A histidine, able either to pack against a side chain or to hydrogen-bond with it, sits on a loop in the binding site of our target, a putative adenylate kinase from Euryarchaeota. The structures and binding effects described here are all computed, not measured.

Target sequence: MDIALTGTPGTGKTSVANILKRALPDFNVVHLNEFLIDKKLYEGRDEKRDSYMVDVDRLRKEVKRYFKSKEDLIFEGHLSHYLDADLVIVLRTNPKILKKRLESKGYSKEKVRENVEAEALDVILIESLEIHEGKVREINTTNISVLDAAGKVKDIIMGRGDYEPGKIDWSEDFF

Starting minibinder, 64 residues: LLSKMKEGDTPEQRFETRKELAREWRRKYRPKIRVPLSLRELLDWAFGDDANDDDLEELKRRLQ

The two are predicted to dock like this:
């Protein structure tokens, strides 16, 4: 069973994935950006924007090739919903809280705005639904602990609880 | 961008508006299946909320 744990940067994906390494010992947790760096699956630097370009089709193909003989994988990363997966779990965080977290992590003002807008507009959820019809769940991580969020991920994997997508609407925070 | 959101719309109407706005966002920030990542986004897995300068410099070396 292959699982994509995705969400906007700052939603707690990595912290949750680290707990899952112990809470789900039969699963292999893969940090997708670590894999991407180790395999050099980024293209040259955009000097105007000081950024690294990632081709998500190439990433999907290389992940599939490298892990073809492995079972029970959790891919953690904000691009993991572009992978082939049996289940996609989207972490969601209130955009006002996300803004503060990304600022404290030293994101540029431009990247904070980009990612806060992405969360406010459901971008990763919408991308996940377009790619993985019927396989998407979402978790509101606002005001819960990393341990509680990991417990909810475990429940989803075990087929417990109601985490159907489309129940989180941040737009009321903008009126 | 978010100025298209209207108070009083139904949840369904607001979701349709967000889908339209998300398409506009994606045209701007997701060109041609290529995703531009900042250094902070690329290294986010390593640090959670507590990254320090030494950790960042070490991971920068891995990008070389």
């Amino acid at each position: 069973m292959d699982i994509a744990l995705t969400g906007t940067p700052g939603t707690g994906k990595t912290s949750v994935a680290n707990i899952l390494k112990r809470a789900l010992p039969d699963f292999n947790v893969v940090h997708l950006n670590e894999f991407l760096i180790d395999k050099k699956l980024y293209e040259g630097r955009d000097e105007k924007r000081d950024s690294y370009m990632v081709d998500v089709d190439r990433l999907r193909k290389e992940v599939k090739r490298y892990f073809k003989s492995k079972e029970d994988l959790i891919f953690e990363g904000h691009l993991s919903h572009y992978l082939d997966a049996d289940l996609v779990i989207v972490l969601r965080t209130n955009p006002k809280i996300l803004k503060k977290r990304l600022e404290s992590k030293g994101y540029s003002k431009e990247k904070v705005r980009e990612n806060v807008e992405a969360e406010a507009l459901d971008v990763i959820l919408i991308e996940s639904l377009e790619i993985h019809e019927g396989k998407v769940r979402e978790i509101n991580t606002t005001n819960i602990s990393v341990l509680d969020a990991a417990g909810k991920v475990k429940d989803i994997i075990m087929g417990r609880g109601d985490y159907e997508p489309g129940k989180i609407d941040w737009s009321e925070d903008f009126f | 961008l978010l100025s298209k959101m209207k108070e009083g719309d139904t949840p369904e109407q607001r979701f349709e508006t967000r889908k339209e706005l998300a398409r506009e966002w994606r045209r701007k920030y997701r060109p041609k299946i290529r995703v531009p990542l900042s250094l902070r986004e690329l290294l986010d897995w390593a640090f959670g909320d507590d990254a320090n300068d030494d950790d960042l410099e070490e991971l920068k070396r891995r990008l070389q």

That histidine is His78. The binder lays its first helix over target Leu121, Val123 and Ile126, pairs a short strand with target Tyr52 to Val56, and brings its second helix to target Asn33, Lys105 and Lys111. Each round applies substitutions to the best design so far and is judged against it.

## Round 1

L37I + L42S leaves predicted binding about the same. The pose shifts: in the binder's strand, position 37 changes backbone partner from target Tyr52 to Asp50. In helix 2, Ser42 hydrogen-bonds to target Asn33 but loses leucine's packing on target Ile37 and Tyr52. Neither is kept.

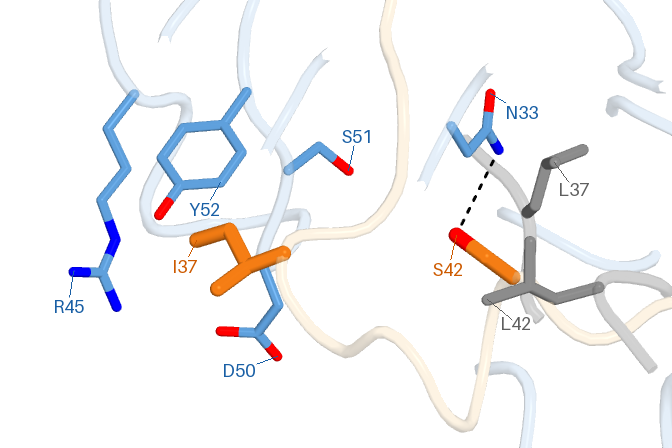
L37I + L42S near target Asn33, Asp50 and Tyr52, with the old binder overlaid on the new pose (old side chains gray, new orange, target residues blue). Each close-up shows one of several predicted models, with close polar atoms joined by dashes; the discussion ignores those that don't recur across predictions.

## Round 2

E7Q + L37M + D44R is predicted to impair binding. All three positions lose steady contact, and strand pairing with target Val54 and Val56 disappears. Arginine replaces a salt-bridge partner of target Lys105 with a like charge, one plausible cause.

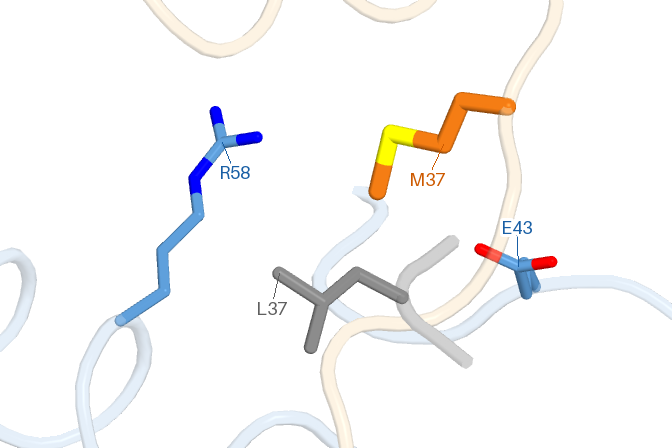
L37M with target Glu43 and Arg58, the old binder overlaid on the new pose.

## Round 3

With P36A + D49N, the model finds binding about as likely. Alanine retains the strand proline's contacts with target Met53 and Lys111. Asn49, in a binder loop, gains hydrogen bonds to target Asn18 and His31 without evident benefit, and the starting design stays.

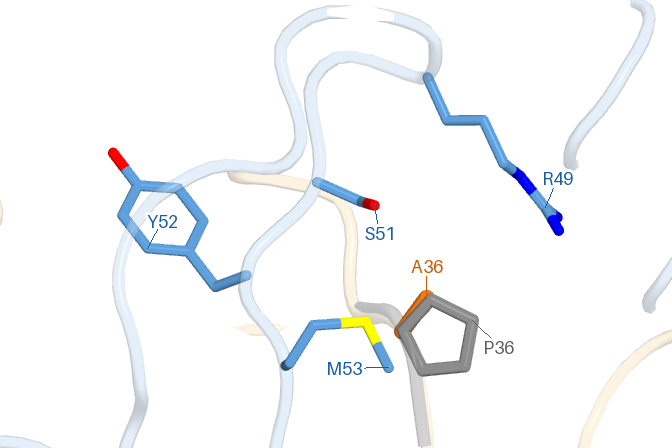
P36A beside target Tyr52 and Met53.

## Round 4

I33G + W45E is predicted to improve binding. Just before the strand, Gly33 keeps isoleucine's backbone hydrogen bond to target Val56. In helix 2, tryptophan's packing on target His31, Asn33 and Glu34 gives way to a glutamate that salt-bridges target Lys13 and hydrogen-bonds to Asn33 and His78. Either could be responsible; both are carried forward.

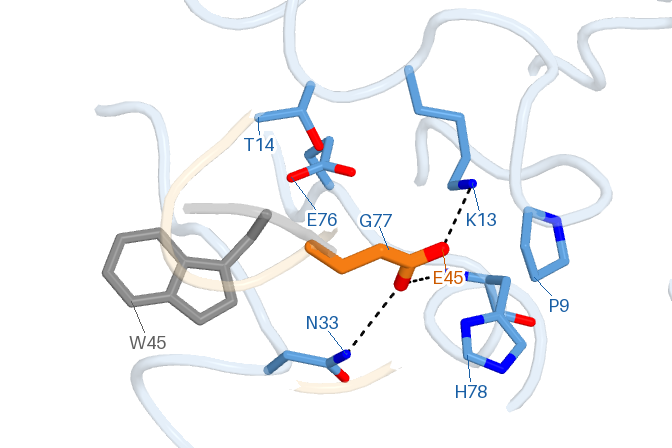
W45E among target Lys13, Asn33 and His78.

## Round 5

L1F + R30I makes little difference to predicted binding. The N-terminal phenylalanine rests on target Leu121, as leucine did. Ile30, in the loop after helix 1, gives up arginine's hydrogen bond to target Tyr82 and salt bridge to Glu127, so these appear dispensable. Neither is adopted.

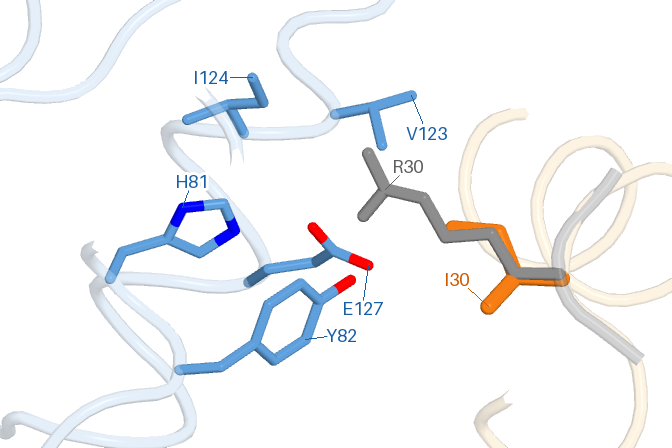
R30I near target Tyr82 and Glu127.

## Round 6

R34S + E45Q is also neutral in the model and is set aside. The strand loses its salt bridge to target Glu43, while Gln45 merely packs on target Asn33 and Gly77. Glutamate's charge therefore seems inessential.

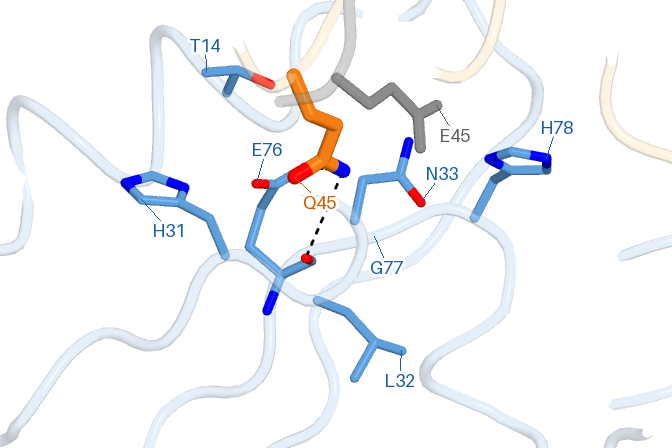
E45Q beside target Asn33, Gly77 and His78.

## Round 7

After E45W + A46V, predicted binding is essentially unchanged, and the pair is dropped. Tryptophan returns to target His31, Asn33 and Glu34; neighboring Val46 finds no steady partner. This hints that Gly33 mattered in round 4, although the valine clouds the comparison.

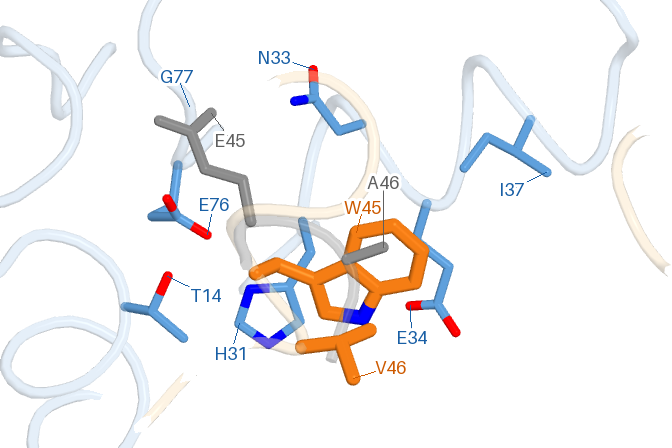
E45W + A46V near target His31, Asn33, Glu34 and Ile37.

## Round 8

A22W + G33L + E45Y makes the design far less likely to bind, by the model. Leu33 keeps the backbone bond, and Tyr45 hydrogen-bonds to target Lys13 and His78. In helix 1, where alanine hardly reached the target, Trp22 presses on target Val123, Ile126, Glu127 and Glu130. Binder Arg26 loses its contacts there, suggesting crowding.

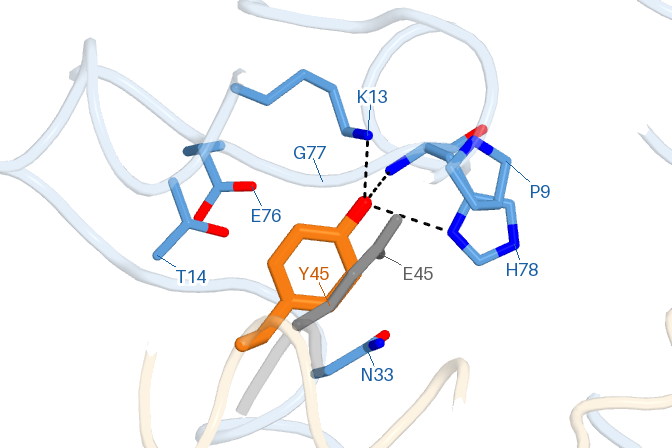
E45Y among target Lys13, Asn33 and His78.

## Round 9

Predicted binding holds steady with L1F + L2A. Phe1 extends from target Leu121 onto Glu117, Phe174 and Phe175, while Ala2 loses leucine's hold on Phe174. One hydrophobic side chain may be standing in for another. Neither is retained.

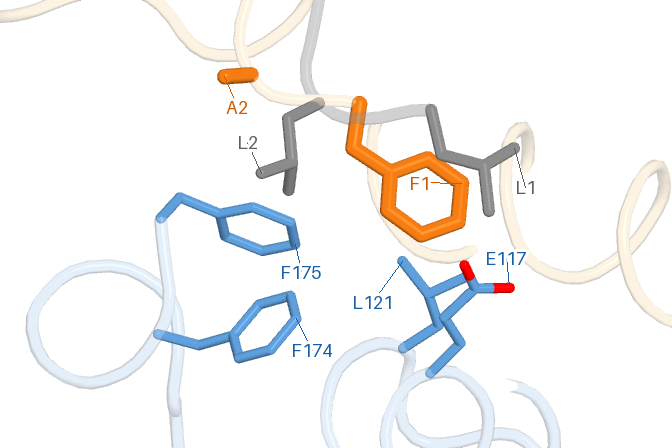
L1F + L2A with target Glu117, Leu121, Phe174 and Phe175.

## Round 10

M5I + L42I + A46V yields a design more likely to bind, by the model. Ile5, in the N-terminal loop, keeps methionine's contacts with target Ser171 and Phe175. Ile42 stays on target Tyr52 and trades target Ile37 for Tyr42, while Val46 now covers Ile37. A better hydrophobic fit is plausible, though no substitution is isolated. All three are carried forward.

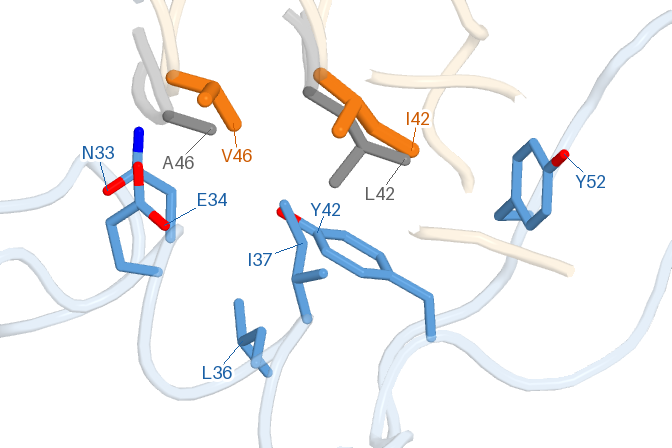
L42I + A46V against target Ile37, Tyr42 and Tyr52.

## Round 11

The model expects D49L + L59M to impair binding. Leucine cannot maintain the salt bridge that Asp49 now makes to target Lys105, and binder Asp44 also stops packing on that lysine. New packing from Met59, in helix 3, on target Ile37 apparently does not compensate.

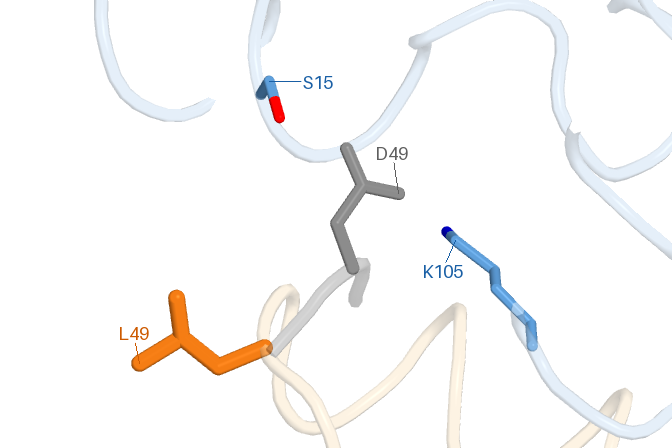
D49L near target Ser15 and Lys105.

## Round 12

K6H + R18Y lowers the modelled likelihood of binding. Position 6 only grazes target Phe175 either way. In helix 1, Tyr18 hydrogen-bonds to target Asp169 but cannot replace arginine's salt bridges to Asp122 and Asp169. This acidic patch probably wants a positive charge.

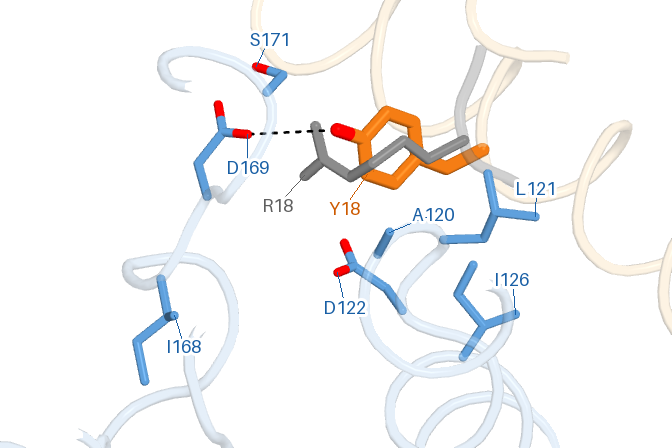
R18Y beside target Leu121, Asp122 and Asp169.

## Round 13

L1Q + L37K is predicted to improve binding, and both are carried forward. Gln1 lets go of target Leu121. Lys37 preserves the strand's bond to target Tyr52 and packing on Tyr42, but hydrogen-bonds to His78 where leucine only packed. Binder Arg30 also bonds to that histidine. A long side chain with a polar tip may suit this spot.

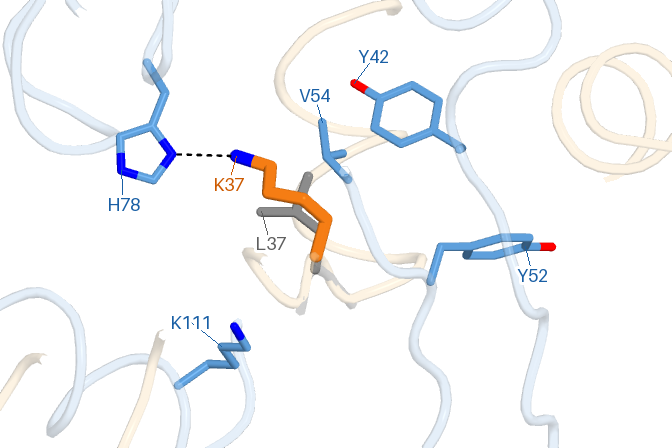
L37K among target Tyr42, Tyr52 and His78.

## Round 14

L2I + E7F has no appreciable effect on predicted binding and is not kept. Ile2 moves from target Ala120, Leu121 and Phe174 to Glu117 and Phe175, while Phe7 adds contact with Leu121 and Ser171. The N-terminal loop seems to tolerate several arrangements.

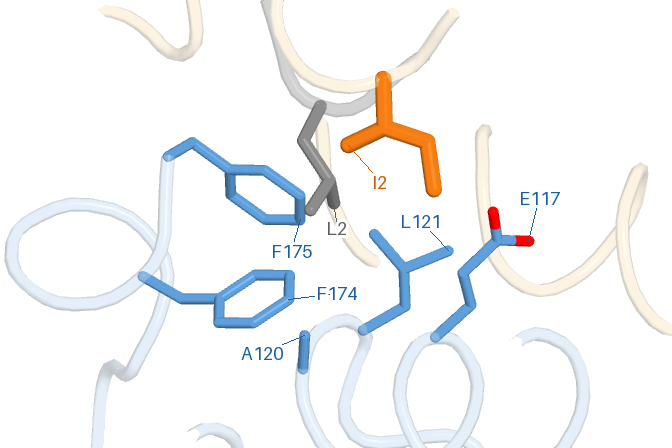
L2I near target Glu117, Leu121 and Phe175.

## Round 15

K19E + A22M + E41N is predicted to impair binding severely. In helix 1, Glu19 loses lysine's packing on target Ile126, and Met22 adds bulk against Leu121, Val123 and Ile126. In helix 2, Asn41 hydrogen-bonds to target Tyr107 but forfeits glutamate's salt bridge to Lys111 and hydrogen bond to Asn115. Any of these could contribute.

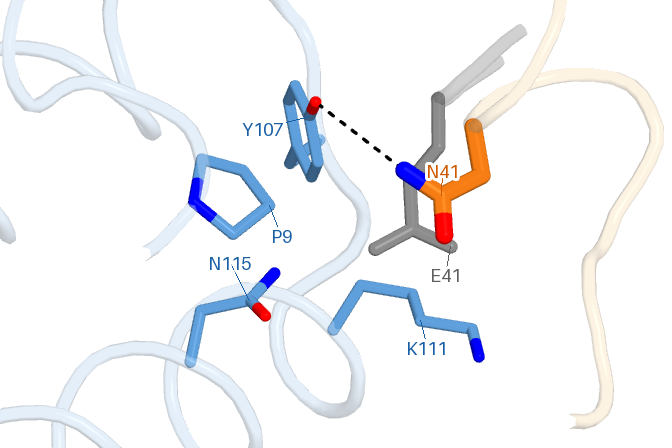
E41N near target Tyr107, Lys111 and Asn115.

## Round 16

G33L + L39I leaves the design less likely to bind, by the model. Both keep their backbone bonds and add packing, Leu33 on target Val56 and Tyr82, and Ile39, starting helix 2, on target Tyr52. The contacts do not explain the decline; glycine may permit a backbone shape that larger residues resist.

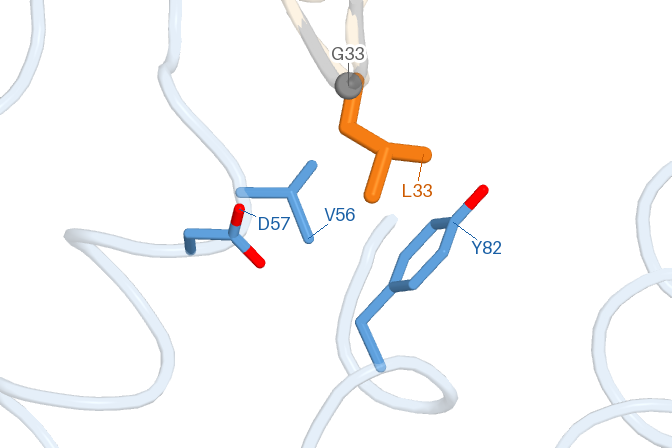
G33L beside target Val56 and Tyr82.

## Round 17

For K19V + K37I, the prediction is impaired binding. Val19 still packs on target Ile126. Ile37 packs on target Val54 and His78, but the hydrogen bonds to that histidine from binder positions 37 and 30 vanish, supporting the reading of round 13 without proving it.

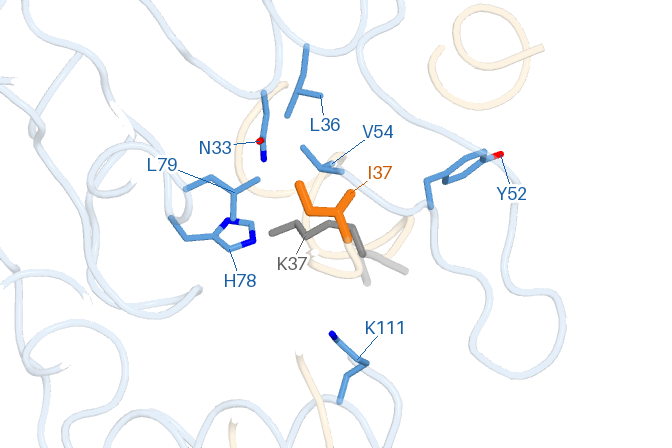
K37I among target Tyr52, Val54 and His78.

## What the target wants

The best design overall comes from round 13 and carries L1Q + M5I + I33G + L37K + L42I + W45E + A46V. Its interface is modelled with confidence, and it is predicted to be far more likely to bind than the start.

Final sequence: QLSKIKEGDTPEQRFETRKELAREWRRKYRPKGRVPKSLREILDEVFGDDANDDDLEELKRRLQ

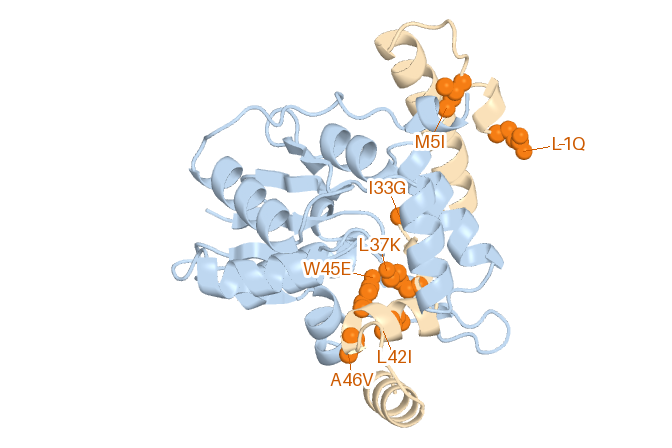
The final complex, target pale blue and binder pale orange, with side chains that differ from the start as orange spheres.

The predictions favor a binder strand paired with target Tyr52 to Val56, with glycine at position 33 and a lysine at 37 that reaches target His78. They favor branched hydrophobic residues at 42 and 46, near target Ile37, Tyr42 and Tyr52. Binder Leu21 and Trp25 cover target Leu121 in the final model, though neither was varied.

The favored charges complement the target: binder Arg18 faces Asp122 and Asp169, Glu41 faces Lys111, and Asp44 and Asp49 face Lys105. The N-terminus and positions 30 and 45 appear more forgiving.

The predictions argue against breaking those charge pairs, loosening the strand, replacing binder Lys19, or adding bulk at positions 22 and 33. Since every round combines substitutions, each of these preferences remains an inference.